Designing a nanobody against a Eurotiales methyltransferase domain-containing protein

The target is a methyltransferase domain-containing protein from the fungal order Eurotiales, possibly just one domain of it, and the binder is a nanobody (VHH) of 116 residues. Nothing here has been tested at the bench: the structures and all effects on binding are a model's predictions.

Target sequence: MAAPPNGRTHTKIAGTPDYDDPTFWDTKFATGRDVGEWLNSGEMLIDAVVSHLESRSATNPRVLHLGPGISKLGIKLCDEFMKRDWAGNGIVNVDFSAEAVRLGQETESKRDQSHAMGWVQANLRSWADVSRLAPFSPFDVVLDKSTSDAIATSTPVTFPLSSDASTTCPTVQEIVDKHGAIELSPVELLALHLAPLVQEGALWVTLSYSTMRFDNLSHMTQYWTVVSRTPFKAPQGETSSFAYAPEVFHWMYILQRK

Starting design: EVQLVESGGGQVETGGSLRLSCQASGSTFEDYNIAWFRQRPGKEREFVATILGKFNFSTYGSSVKGRFTISRDNAKSTVYLQMNSLKPEDTAVYYCYARLSSYDSWGQGTQVTVSS

Folding the sequences together gives this model.
Amino acid sequence: MAAPPNGRTHTKIAGTPDYDDPTFWDTKFATGRDVGEWLNSGEMLIDAVVSHLESRSATNPRVLHLGPGISKLGIKLCDEFMKRDWAGNGIVNVDFSAEAVRLGQETESKRDQSHAMGWVQANLRSWADVSRLAPFSPFDVVLDKSTSDAIATSTPVTFPLSSDASTTCPTVQEIVDKHGAIELSPVELLALHLAPLVQEGALWVTLSYSTMRFDNLSHMTQYWTVVSRTPFKAPQGETSSFAYAPEVFHWMYILQRK
Amino acid sequence: EVQLVESGGGQVETGGSLRLSCQASGSTFEDYNIAWFRQRPGKEREFVATILGKFNFSTYGSSVKGRFTISRDNAKSTVYLQMNSLKPEDTAVYYCYARLSSYDSWGQGTQVTVSS
């Protein structure tokens, strides 16, 4: 039986992490277990968000956190904001679940109001819902841990909508004006819905199990560039028996708003 | 940076109308998302309306939707809030707010008083 390596050392990284460096990943895996891998992947996302905001000399940064559910990622990001004298109310959580929003708001009511994060209920596939985020916009970073994976399971949406209200996002309407009726995949629709609310040059930092999450989404390229897609694998403990388990890879995407 | 100056506040009777203006200074006015917030007596600031800078889209708080209209004139670097069918509940200090990147700016506010 082989135990995991002994050290619990985290390498501090100046600027943005070097996700292409195998030594970086070896260090992270050496300090974590399967539960630690979830902590490390969340830590990597937070590091990317914070490093970007620091590189832009942010003083009142605004982050949109997609689909937090019951995750503590937002709270951890808020703690990092407070260390830097950034207001926690600059973090806005959005979830389609009314119960997730209610529970989040309940948790925030126990915090100092200057650091209580925002919570908005919205179906990200609906512009009428997404436009509720407009009062908080523009956002400097979009943070998403696996929410794009969940959204990808939804059905595509055909435009133009049958509607008696102005419920089509301007970015989508522009495409319909040029191409006529179209069908948009859920992830492409998400990207198009976010674009009006996200500052040019801002990042969308996201973790996905898919190597192809943003592939073949030609309509979003007007507003988003995939800057990087970095693989990493979850650590697996060895057993005293020679058990074989397939490698599982996760992908940290960084997209930039054009 | 952008500086914001509100005008157009005052007193009006219930059912009346006012038009607020927010004059912005700055070379990239058309890029800014501009919003109106208000603070009613004894209450926290609440969202009223916003207009997106690079997109032809506006949205409103539920209490004012259908009565208030936000618009912008990029040539004059000005955002307007047309307030119709005013109610005593609309009595507040109205603030113009602009945000671009991590930078934000608030105007000084203009008082609107709606008498019964």

Residues are numbered sequentially along each chain, without an antibody numbering scheme. In the starting design, the binder's CDR2 lies mainly against target helices. Its Phe55 rests on the target's Pro170, Thr171, Pro196 and Tyr223, its Phe57 on Trp127 and Ser131, and its Thr50 on Ala134, while its Lys54 forms a salt bridge with Glu200 in a loop. Phe47, in the binder's framework, covers target Pro135.

CDR1 and CDR3 mostly meet target loops. Binder Asn33 hydrogen-bonds to target Ser137, and binder Arg99 lies along Pro138 and forms a salt bridge with Asp140. Further along CDR3, Ser101, Ser102 and Asp104 hydrogen-bond to the target's Gln199, Asp140 and Asn60, respectively. All the mutations below are in the binder, and each variant is built on and compared with the best design so far.

1. Phe57Gly makes predicted binding much weaker. In the starting design this CDR2 ring lies against Trp127 and Ser131 on a target helix; with glycine, the model cannot place the binder with confidence. Glycine removes the whole side chain and makes the backbone more flexible, so both lost packing and a looser loop may contribute. The starting design is kept.

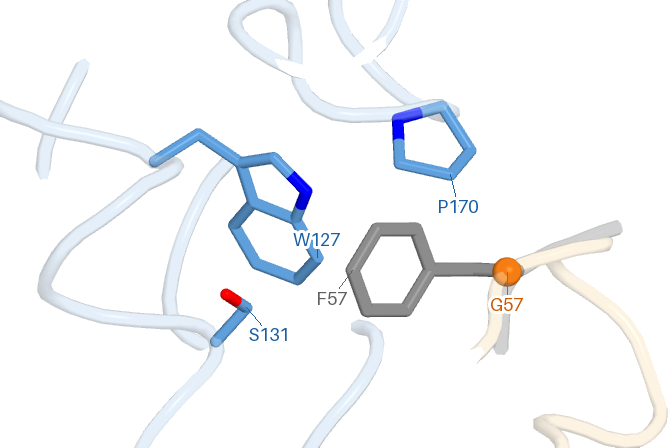
Phe57Gly near target Trp127, Ser131 and Pro170, with the old side chain gray, the new one orange and target residues blue, as in all the close-ups. In every panel, a dashed line is a polar contact in that particular model; the text counts only contacts that most of the models share.

2. With Ile34Met/Leu100Asn, the modelled interface improves. Position 34, in CDR1, makes no lasting contact with the target as either residue. In CDR3, Leu100 only grazes target Pro138 and Gln199, and the asparagine grazes Pro138 alone. A polar side chain may suit this lightly covered position, or methionine may fit better within the nanobody, but the contacts do not explain the gain and neither mutation can be credited separately. Both are carried forward.

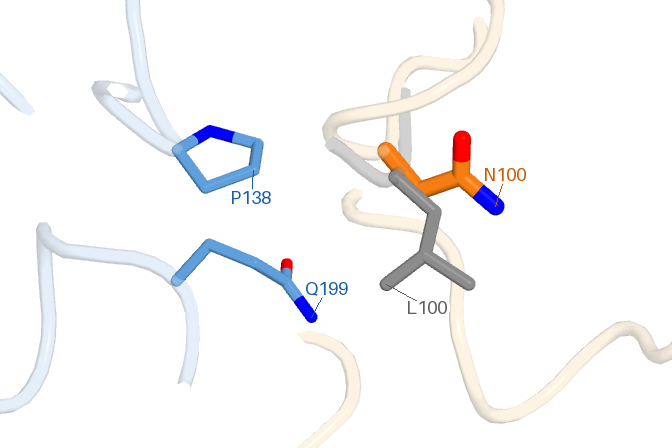
Leu100Asn beside target Pro138 and Gln199.

3. Arg99Val ranks far lower. The CDR3 arginine forms a salt bridge with target Asp140, hydrogen-bonds to the backbone of Asn60 and Pro138, and lies against Pro138 and Arg62, despite sharing the latter's charge. Valine retains only the packing on Pro138. Elsewhere, binder Asn33 loses its hold on target Ser137 and Pro138, and binder Asp104 loses its hydrogen bond to Asn60. This suggests that the long, charged side chain also helps seat the surrounding loops. Arg99 stays.

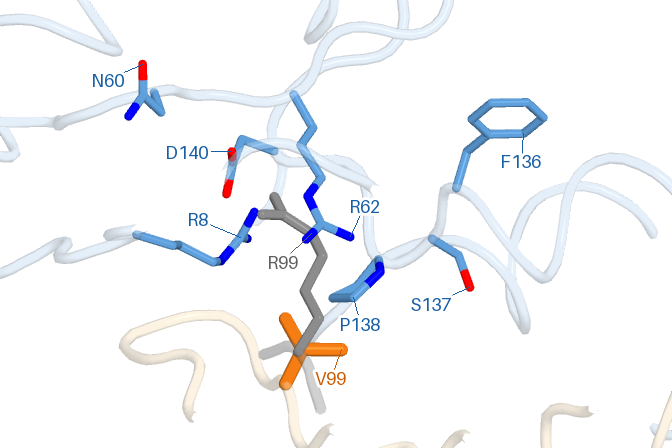
Arg99Val among target Asn60, Arg62, Ser137, Pro138 and Asp140.

4. The pair Phe55Leu/Ser102His is predicted to bind worse. In CDR2, Phe55 spans target Pro170, Thr171, Pro196 and Tyr223, whereas leucine reaches only Pro196. In CDR3, Ser102 by now merely brushes target Thr59, and histidine brushes Thr59 and Arg56. Lost packing at position 55 is the likelier cause, since a flat aromatic ring suits proline and tyrosine surfaces, but the histidine may share the blame. Neither mutation is kept.

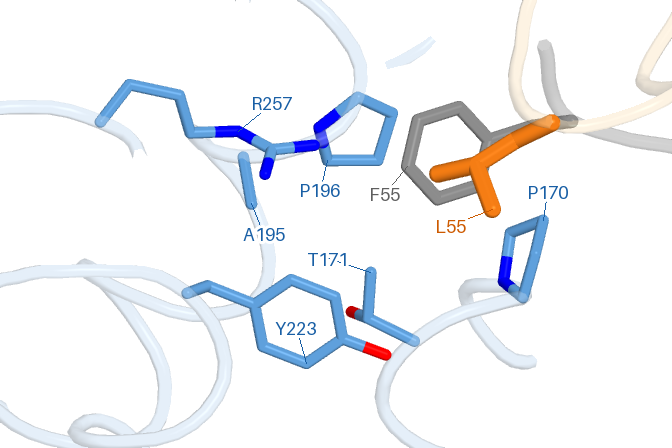
Phe55Leu against target Pro170, Thr171, Pro196 and Tyr223.

5. Predicted affinity is much lower with Phe55Gly. The ring that covered target Pro170, Thr171, Pro196 and Tyr223 is gone, and no reliable binding arrangement emerges. Because this mutation is made alone, it shows that position 55 matters in its own right. The milder loss in the leucine-containing variant fits the idea that partial coverage of this largely nonpolar patch is better than none. Phe55 is retained.

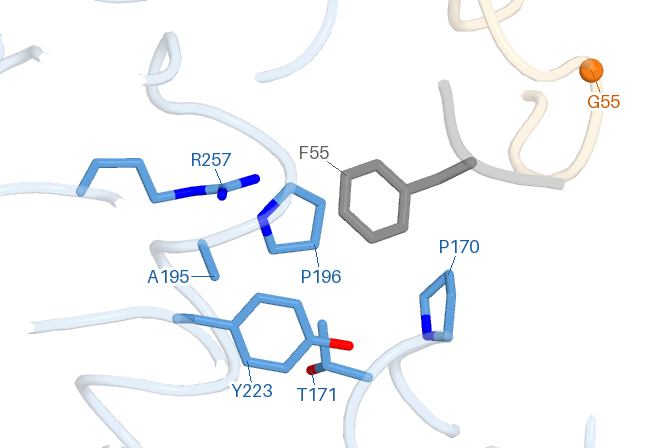
Phe55Gly, laid onto the earlier design's pose, with target Pro170, Thr171, Pro196 and Tyr223.

6. Gly53Ala ranks higher. Neither glycine nor alanine at this CDR2 position keeps up any contact with the target, so the contacts offer no explanation. Alanine does restrict the backbone more than glycine, and it may steady the loop that presents Lys54, Phe55 and Phe57, although that is only an inference. The best design so far now carries Ile34Met/Gly53Ala/Leu100Asn.

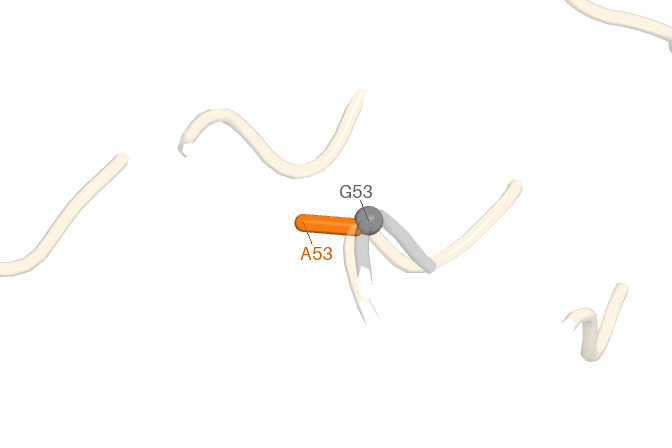
Gly53Ala, with no target residue close enough to be drawn.

7. The modelled interface deteriorates sharply with Arg99Ser. In the best design so far, the arginine pairs with target Asp140, hydrogen-bonds to the backbone of Pro138 and lies against Pro138 and Arg62. With serine, the binder's placement becomes uncertain. Serine can form hydrogen bonds, but it is short and uncharged, so polarity alone seems insufficient here. The mutation is dropped.

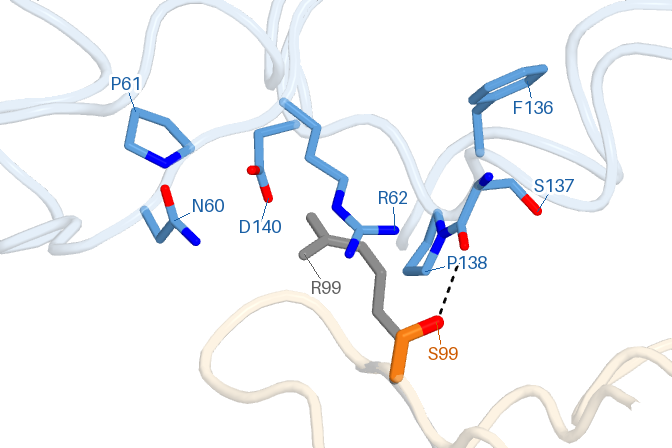
Arg99Ser near target Asn60, Arg62, Pro138 and Asp140.

8. For Phe57Ser, predicted binding is weaker. The phenylalanine at this stage packs against target Trp127, Ser131 and Pro170, while serine makes only glancing contact with Trp127 and Pro170. A small hydroxyl group is a poor substitute for a ring beside tryptophan and proline. The loss is less severe than with glycine, although the two were made in different backgrounds, and both point to a need for a broad nonpolar side chain. Phe57 remains.

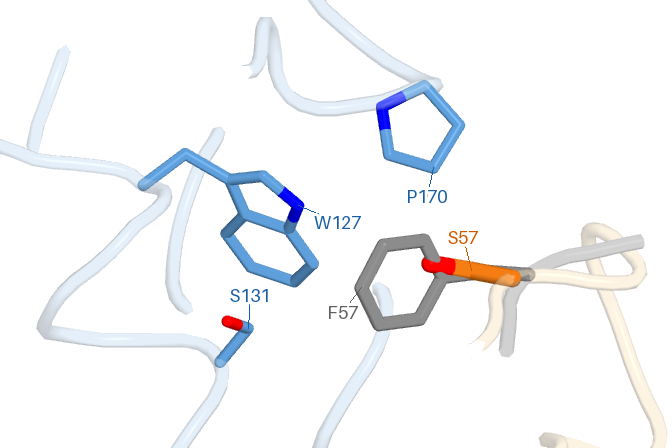
Phe57Ser beside target Trp127, Ser131 and Pro170.

9. Arg99Asp is predicted to bind far worse. The model finds no dependable position for the binder once the arginine's salt bridge to target Asp140 and its contacts with Pro138 and Arg62 are removed. Aspartate might seem a good partner for target Arg62, but it also brings negative charge toward Asp140. Since neutral valine and serine also cause large losses, repulsion need not be the main reason; the missing arginine may be enough. The best design so far is unchanged.

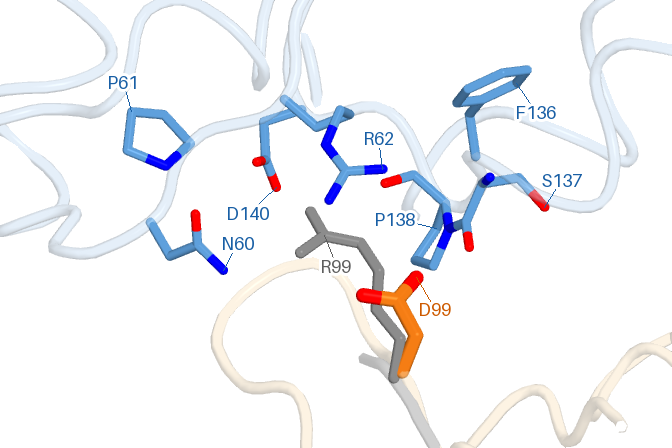
Arg99Asp, laid onto the earlier design's pose, near target Arg62, Pro138 and Asp140.

10. With Thr59Val, predicted affinity is lower. The binder's Thr59, in CDR2, just skims Ser131 and Ala134 on the target. Valine, similar in shape but with a methyl in place of the hydroxyl, packs against both. Meanwhile, binder Arg99 loses its hydrogen bond to the backbone of target Pro138. The closer packing may shift the binder at the expense of that bond, or the hydroxyl may be useful in itself. Added contact is evidently no guarantee of a better design, and threonine is kept.

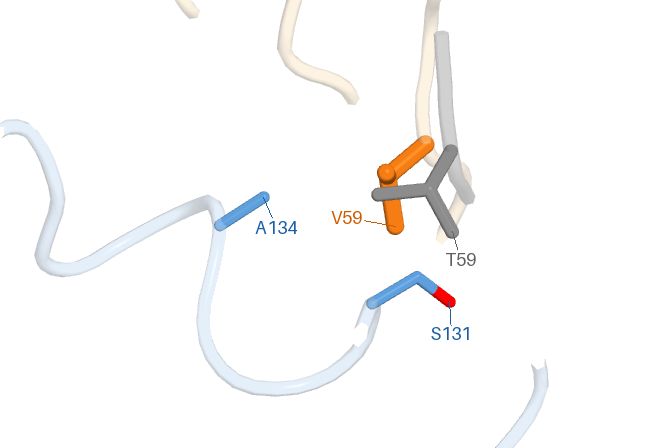
Binder mutation Thr59Val next to target Ser131 and Ala134.

11. Arg99His ranks much lower. Where arginine ties together target Asp140, Pro138 and Arg62, histidine yields no trustworthy model of the complex. Its ring can donate a hydrogen bond, but it is shorter and mostly uncharged at neutral pH. Taken together, the valine, serine, aspartate and histidine variants suggest that this site needs arginine's combination of reach, positive charge and hydrogen-bond donors. Arginine is again retained.

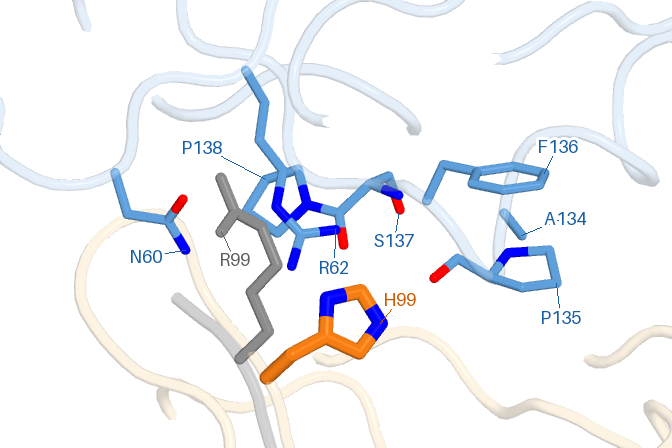
Arg99His near target Asn60, Arg62, Ser137 and Pro138.

12. Leu52Tyr leads to far weaker predicted binding. In the best design so far, this CDR2 leucine sits against Pro196 on a target helix; with tyrosine, the model no longer settles on a convincing complex. The longer, more rigid side chain and its hydroxyl may not fit the space that leucine fills. An aromatic ring suits positions 55 and 57, but that preference need not extend to their neighbours. The tyrosine is discarded.

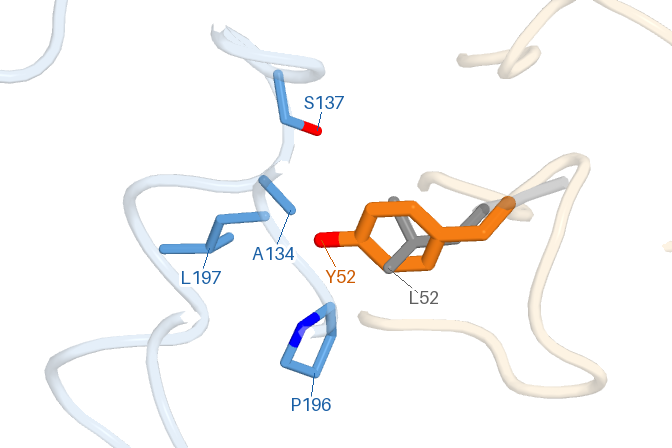
Leu52Tyr among target Ala134, Ser137, Pro196 and Leu197.

13. Under Leu52Gly, the modelled interface deteriorates greatly. Glycine has no persistent target contact where leucine met Pro196, and other contacts rearrange. Binder Phe57 leaves target Ser131 and picks up Pro196, and binder Ser102 gains a backbone hydrogen bond to target Thr59. At the same time, binder Asn33 loses its hydrogen bond to the backbone of target Ser137, and binder Ser101 stops packing against Gln199. With both a larger and a smaller residue faring badly, position 52 appears to need a nonpolar side chain of about leucine's size. Leu52 stays.

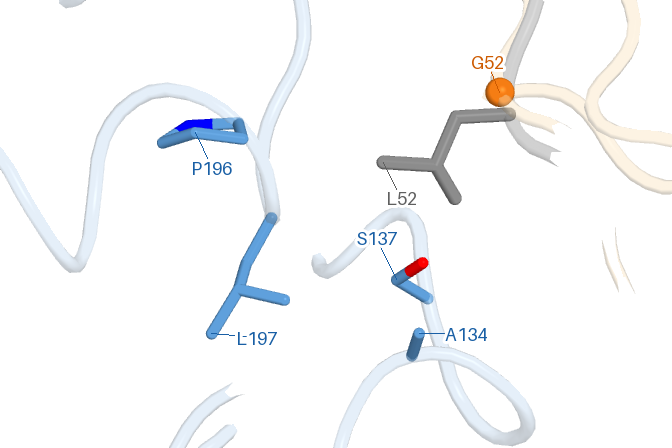
Leu52Gly with target Ala134, Ser137, Pro196 and Leu197.

14. Asp104Thr is predicted to bind worse. Both side chains at this CDR3 position hydrogen-bond to target Asn60, so the direct contacts do not account for the difference. Threonine does remove a negative charge near a part of the target that includes Arg62, which could weaken electrostatic attraction even though the hydrogen bond survives. Aspartate is kept.

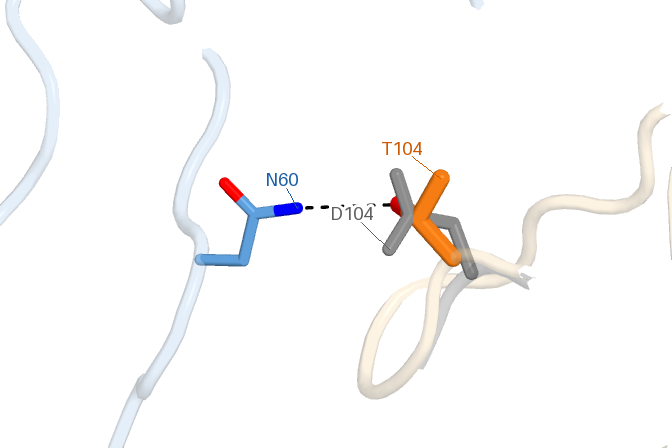
Asp104Thr beside target Asn60.

15. Asn100Lys gives stronger predicted binding. The position itself remains marginal: asparagine grazes target Pro138, and lysine grazes Pro138 and Gln199. The gains appear elsewhere in CDR3, where binder Tyr97 now hydrogen-bonds to target Arg62 and binder Asp104 forms a salt bridge with it. Lysine therefore seems to act indirectly, perhaps by favoring a loop arrangement that brings these residues to Arg62. The mutation is carried forward.

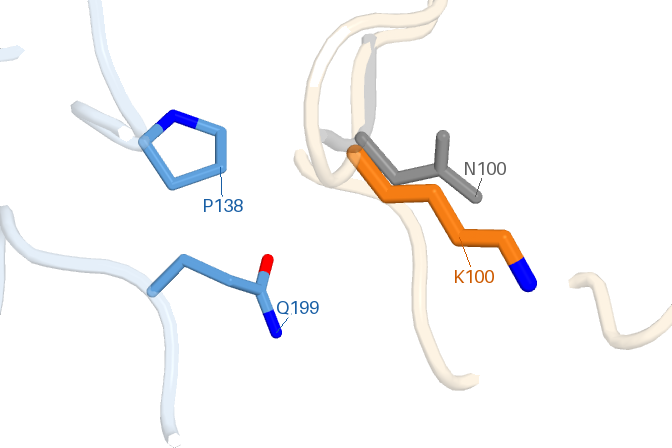
Asn100Lys near target Pro138 and Gln199.

The best design overall differs from the start by Ile34Met/Gly53Ala/Leu100Lys. It ranks far higher than the starting design, and its interface is predicted with confidence.

Final design: EVQLVESGGGQVETGGSLRLSCQASGSTFEDYNMAWFRQRPGKEREFVATILAKFNFSTYGSSVKGRFTISRDNAKSTVYLQMNSLKPEDTAVYYCYARKSSYDSWGQGTQVTVSS

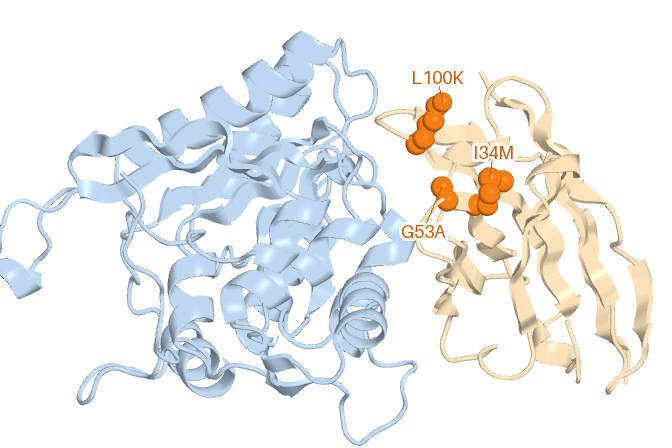
The whole final complex, with the target pale blue, the binder pale orange and the side chains that differ from the start as orange spheres.

What does this target want from a binder? On its helical surface, the predictions favor broad nonpolar coverage from CDR2: Phe55 over the target's Pro170, Thr171, Pro196 and Tyr223, Phe57 over Trp127, Ser131 and Pro170, and a closely fitting Leu52 against Pro196. On its polar loops and the adjoining strand, they favor Arg99 reaching target Asp140 and the backbone of Asn60 and Pro138, with an acidic Asp104 meeting Asn60 and Arg62. The binder's Asn33, Phe47, Thr50, Lys54, Tyr97 and Ser101 also make contacts in the final model, but they were never varied, and Ser102 was changed only as part of a pair.

The predictions argue against replacing Arg99 with a shorter side chain, shrinking either CDR2 phenylalanine, making position 52 much larger or smaller, removing the charge at 104, or exchanging the binder's Thr59 for valine. They favor leaving the main contacts intact and adjusting positions that touch the target little or not at all, here with alanine at 53, lysine at 100 and, less certainly, methionine at 34.